# Redesigning a minibinder against GbpR

The target was GbpR, an HTH-type transcriptional regulator from Variovorax paradoxus.

Target sequence: MDQPEADQLRVVVGALPNMAGELLPEAVARLHAAYPSMRVRVVSGTNAQLMTQLRQGEIDLVLGRLAQASAMADLAFEHLYSEPLRLVVRPGHPLAARRKPSLDALAAYPLVLPVSGTLIRHTADAFLIAQGLALPNQLVEATDTSFAVGLLQRSEAVWFAPQGAVEGLLASGELKRVAIDTANTEGPVGLTVRRTVEHSEGARLLIEEIRGIVRQRKG

Starting minibinder: GLTILYRRPDTGKLAARFDVEPDKEDPDYVNVVITVFTDEGPDIIHVRILDENLGALVKYVIKNL

All structures and binding effects described here are computed estimates, and none was measured.

1. I44A+I45Y made the modelled interaction much weaker than in the starting design. On the binder's fourth strand, I45 had rested against target A69 and M72, which I44 only grazed. The variant docked differently, with neither position keeping a lasting contact. Tyrosine may have been too bulky for this patch, though the alanine could also have contributed. The starting sequence remained the working design.

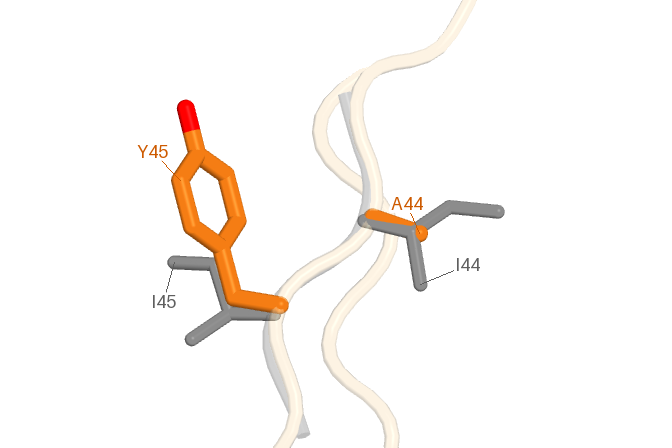
I45Y and I44A, with the old binder laid onto the new pose; close-ups show old side chains in gray, new ones in orange and any nearby target residues in blue. Throughout, dashed lines are the polar contacts of just the one model drawn; a bond that most other predictions lack is treated as absent in the text.

2. N53S+Y60M was predicted to destabilize the complex severely. Both positions lie in the binder's helix, where N53 had brushed target H79 and Y60 had lain against target G187 and P188. Aromatic rings stack well on glycine and proline, so losing the tyrosine may have mattered, but the variant's placement was too uncertain to read new contacts from. It was dropped.

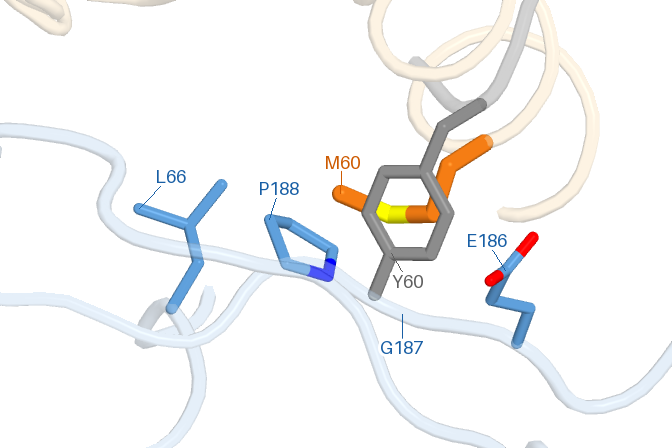
Y60M with target L66, E186, G187 and P188.

3. With I49L+Y60E, predicted affinity was lower, and neither replacement was kept. Leucine preserved the fourth strand's contact with target H79. E60 still touched target G187 and P188 and added a hydrogen bond to S82, but it also pressed against the target's E186. Repulsion between the glutamates, along with the missing ring, plausibly outweighed the new bond.

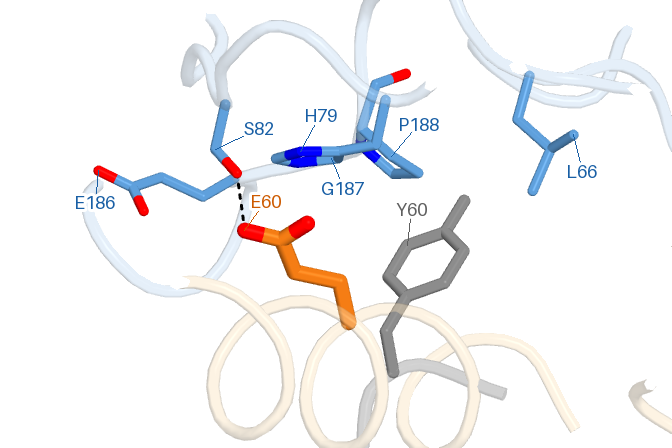
Y60E with target L66, H79, S82, E186, G187 and P188.

4. D43S+H46I was expected to be a weaker binder and was set aside. On the fourth strand, D43 had touched target A69 and S70, while the shorter serine reached only A69. I46 retained the histidine's packing against target A76 and R195 and its backbone hydrogen bond with F77, but could not form the side-chain hydrogen bond to R195. Either loss might have been responsible.

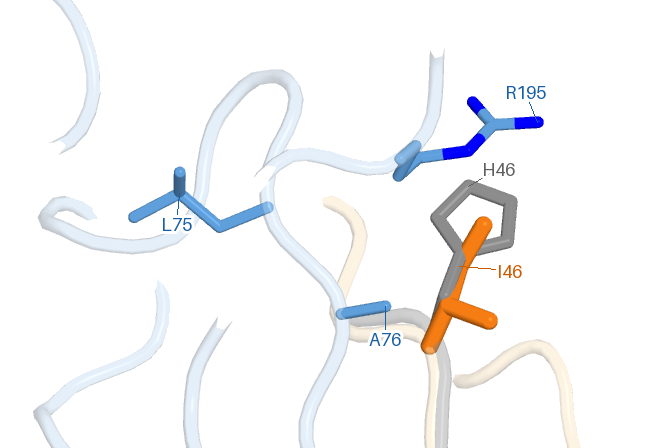
H46I with target L75, A76 and R195.

5. I49V+Y60H weakened the modelled interaction, leaving the working design unchanged. Valine still met target H79. Histidine held on to target P188 but lost G187, suggesting that a smaller ring covered this loop-to-strand stretch less well than tyrosine.

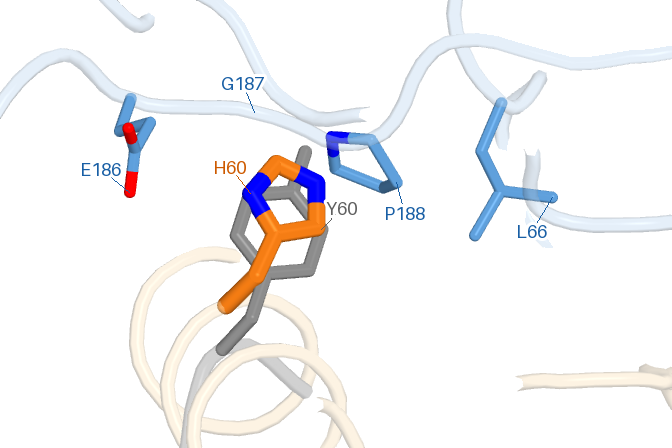
Y60H with target L66, E186, G187 and P188.

6. V33I+I44T left predicted affinity about the same and was not adopted. Position 33, on the binder's third strand, made no lasting target contact with either side chain, and T44 skimmed target A69 and M72 as isoleucine had. Elsewhere, binder N64 gained a hydrogen bond to target H122, while binder H46 lost its bond to target R195.

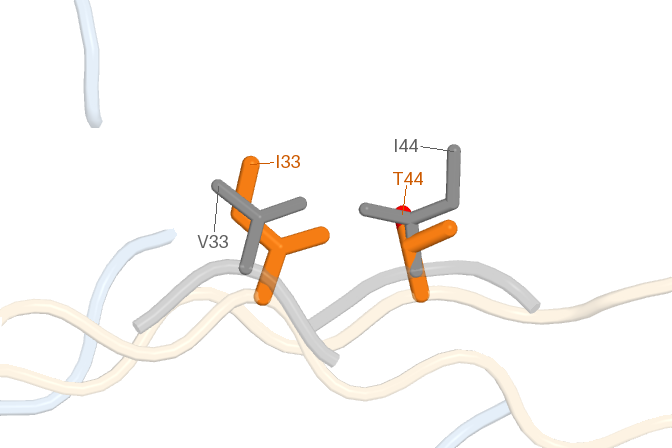
I44T and V33I, with no target residue near enough to draw.

7. T3V+E40K had essentially no effect on the modelled interaction and was not carried forward. Position 3 on the binder's first strand and position 40 in a loop had no stable contact with the target before or after, which probably explains why even a charge reversal was tolerated.

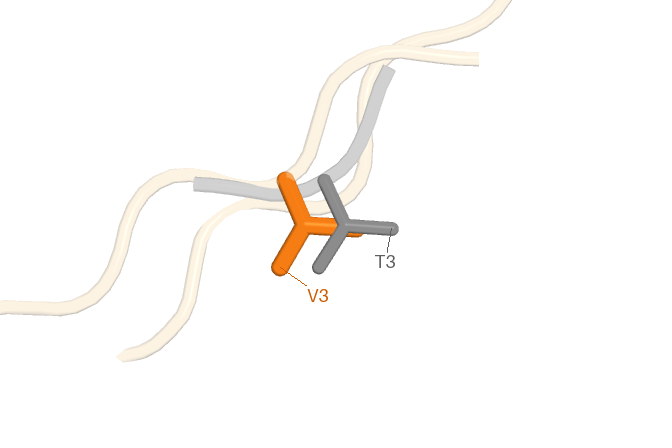
T3V, with no target residue near enough to draw.

8. For I44L+H46N, predicted affinity was far lower, and the pair was discarded. The binder shifted, and position 44 lost its light touch on the target. N46 kept none of the histidine's contacts with target A76, R195 or F77, including the backbone bond that helped pair the two proteins' strands. Asparagine offers less packing surface and favors strands less than histidine, which may have loosened that pairing.

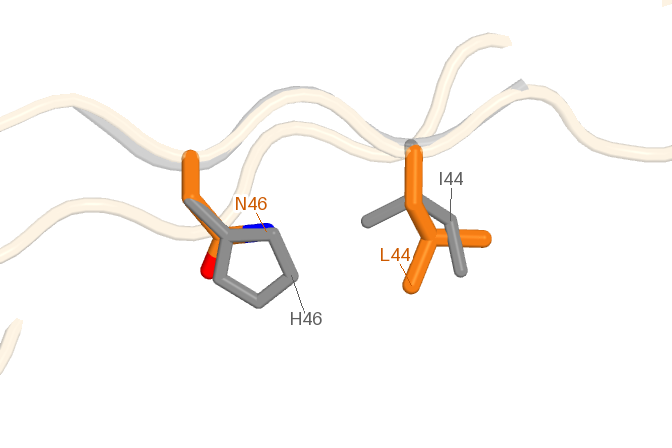
H46N and I44L, with the old binder laid onto the new pose and no target residue near enough to draw.

9. I44K+R48W was predicted to destabilize the complex greatly and was rejected. K44 still only grazed target A69 and M72. Tryptophan preserved R48's backbone hydrogen bonds with target F77 and H79 and its packing on E78, but gave up the salt bridge to E78. The pose also shifted, and binder H46 lost its hydrogen bond to target R195. The salt bridge may well have been worth more than the cost of placing arginine near the target's positive R211.

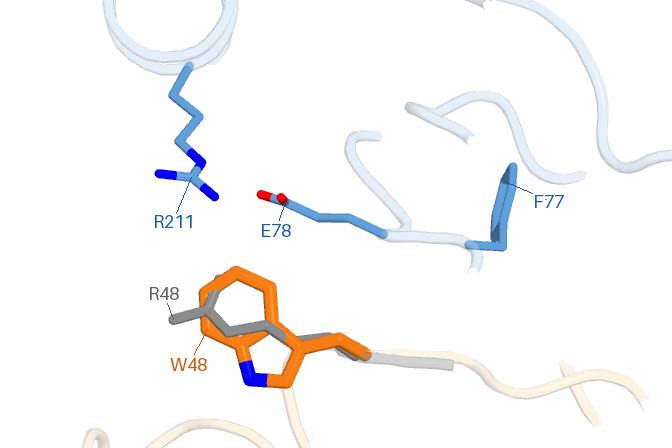
R48W with target F77, E78 and R211.

10. I44V+V47S was expected to be a much weaker binder, so it too was dropped. Position 44 kept its marginal contacts. V47, in the middle of the pairing strand, had packed against the target's F77, whereas serine made a hydrogen bond to that residue's backbone. A polar bond was apparently a poor trade for a hydrophobic, strand-favoring side chain beside phenylalanine.

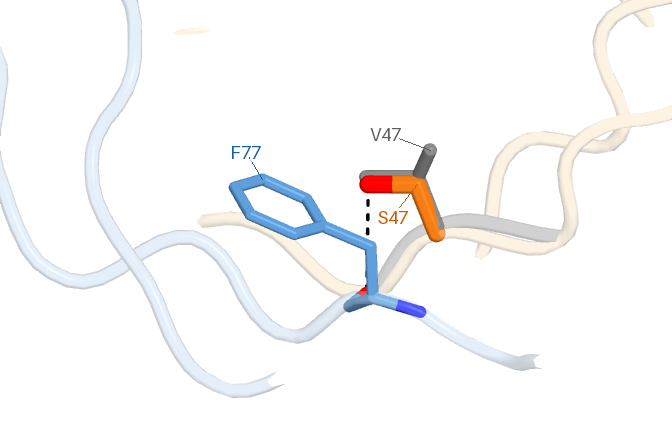
V47S with target F77.

11. With I45F+K63I, the modelled interaction became far weaker, and the working design stayed as it was. The binder adopted a different pose, in which F45 had left target A69 and M72. In the binder's helix, I63 could not replace lysine's hydrogen bond to the backbone of target N184. Both aromatic replacements at 45 had now coincided with a changed pose, hinting at limited room, although neither was tested alone.

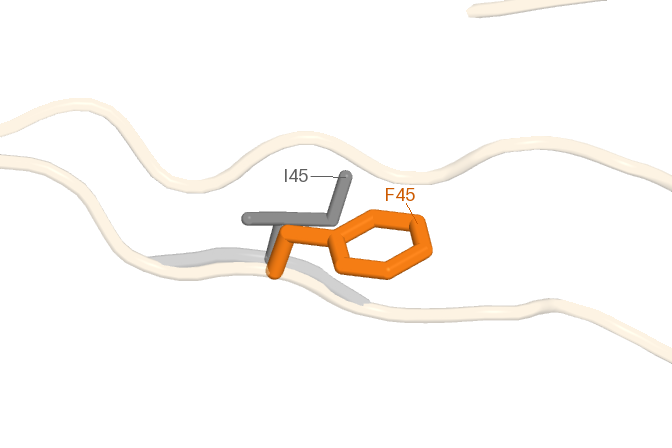
I45F, with the old binder laid onto the new pose and no target residue near enough to draw.

12. Y29M+I44M gave roughly unchanged predicted affinity and was not retained. Position 29, on the third strand, engaged the target in neither form. M44 lost the faint contact with target A69 and M72, the pose shifted, and binder H46's hydrogen bond to target R195 disappeared. Neither of those contacts seemed essential.

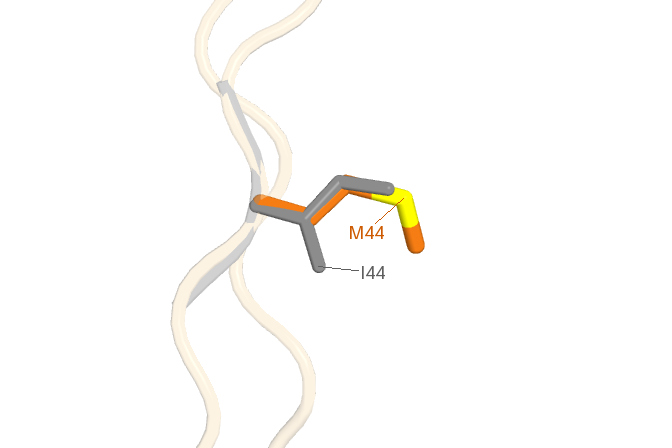
I44M, with the old binder laid onto the new pose and no target residue near enough to draw.

13. I44T+V58I was predicted to leave the complex about as stable as before, and was not kept. T44 again brushed target A69 and M72, and helix position 58 had no lasting target contact before or after. The bond between binder H46 and target R195 once more vanished at no clear cost, making its loss a less likely explanation for the D43S+H46I result.

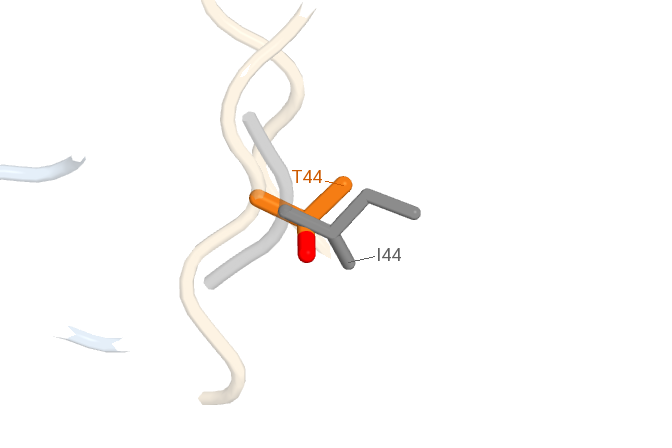
I44T, with no target residue near enough to draw.

14. Predicted affinity fell with D43Q+I45L, and the pair was discarded. Q43 still packed against target A69 and S70, and L45 against A69 and M72, so the contacts did not explain the decline. Isoleucine's stronger preference for strands is one possible reason.

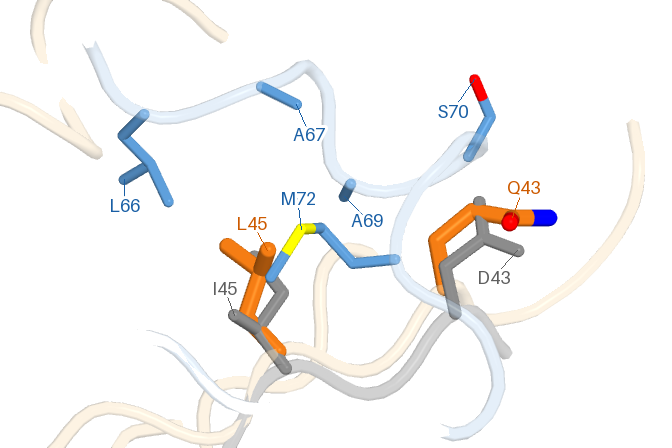
I45L and D43Q with target L66, A67, A69, S70 and M72.

15. D43W+H46N was expected to be a far weaker binder and was abandoned. The binder settled into a different pose, with W43 detached from target A69 and S70, and N46 from A76, F77 and R195. Both variants carrying N46 had lost that position's contacts, casting suspicion on the asparagine, though the bulky tryptophan may have added to the disruption.

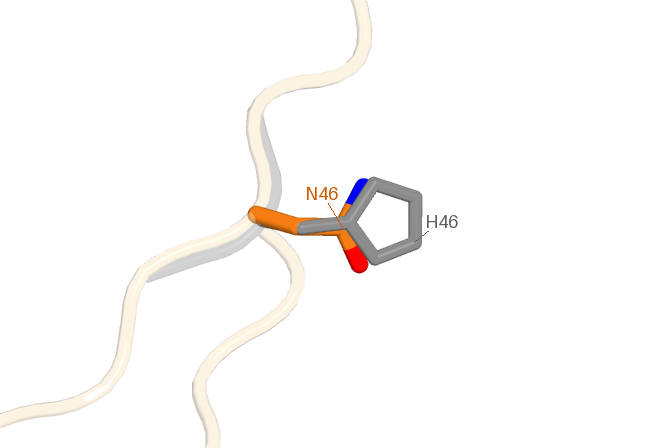
H46N, with the old binder laid onto the new pose and no target residue near enough to draw.

16. N31T+D51E made the modelled interaction stronger and became the working design. Neither position made a lasting target contact before or after, so direct contacts could not account for the gain. Threonine suits a strand, where 31 sits, and glutamate generally suits a helix, where 51 sits, so the pair may have steadied the binder's own fold.

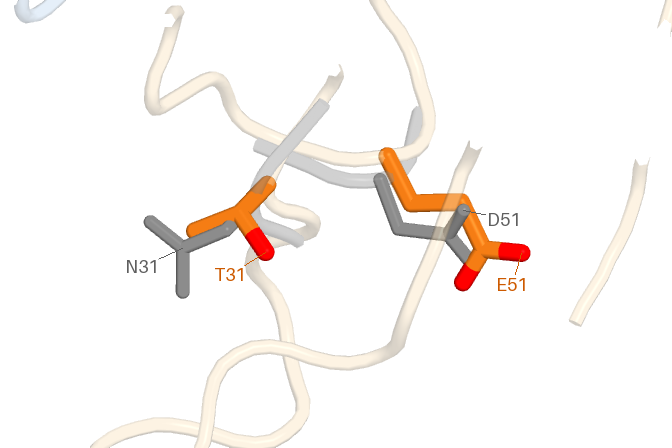
N31T and D51E, with no target residue near enough to draw.

17. P42H+A56E, added to the new working design, raised predicted affinity further and was kept. Position 42, on the fourth strand, stayed out of steady contact with the target. In the helix, E56 just reached target S82, which alanine had not. That light touch seems a thin explanation, and removing a proline from the pairing strand may also have helped.

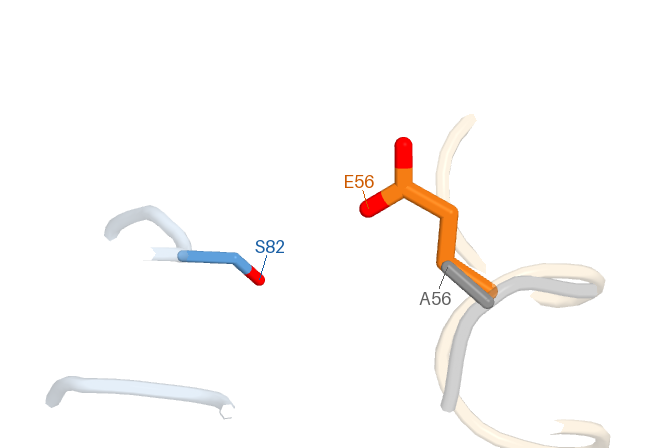
A56E with target S82.

The best design overall carried N31T+P42H+D51E+A56E. It had a confidently modelled interface and was predicted to bind much more strongly than the starting design.

Final minibinder: GLTILYRRPDTGKLAARFDVEPDKEDPDYVTVVITVFTDEGHDIIHVRILEENLGELVKYVIKNL

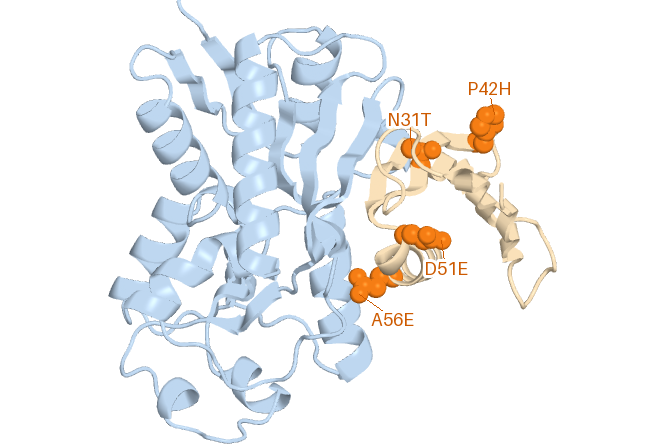
The final complex, with the target in pale blue, the binder in pale orange and side chains that differ from the start as orange spheres.

Against GbpR, the predictions favor a binder strand that pairs with the target's, using the backbones of binder 46 and 48 to hydrogen-bond with target F77 and H79. Along that strand they favor a compact aspartate at 43 against target A69 and S70, isoleucine at 45 against A69 and M72, and histidine at 46 over A76 and R195, with its side-chain hydrogen bond apparently optional. A hydrophobic valine at 47 suits target F77, arginine at 48 complements E78, and isoleucine at 49 meets H79. From the binder's helix, N53 also rests on target H79, Y60 supplies a broad ring over G187 and P188, and K63 donates a hydrogen bond to the backbone of N184.

Because replacements came in pairs, individual blame is tentative. Still, the predictions argue against large aromatics at binder positions 43, 45 and 48, asparagine at 46, serine at 47, and a negative charge at 60 beside target E186. The gains came from positions with little or no target contact, so the predictions favor preserving the central contacts and choosing surrounding residues that suit the binder's own strands and helix.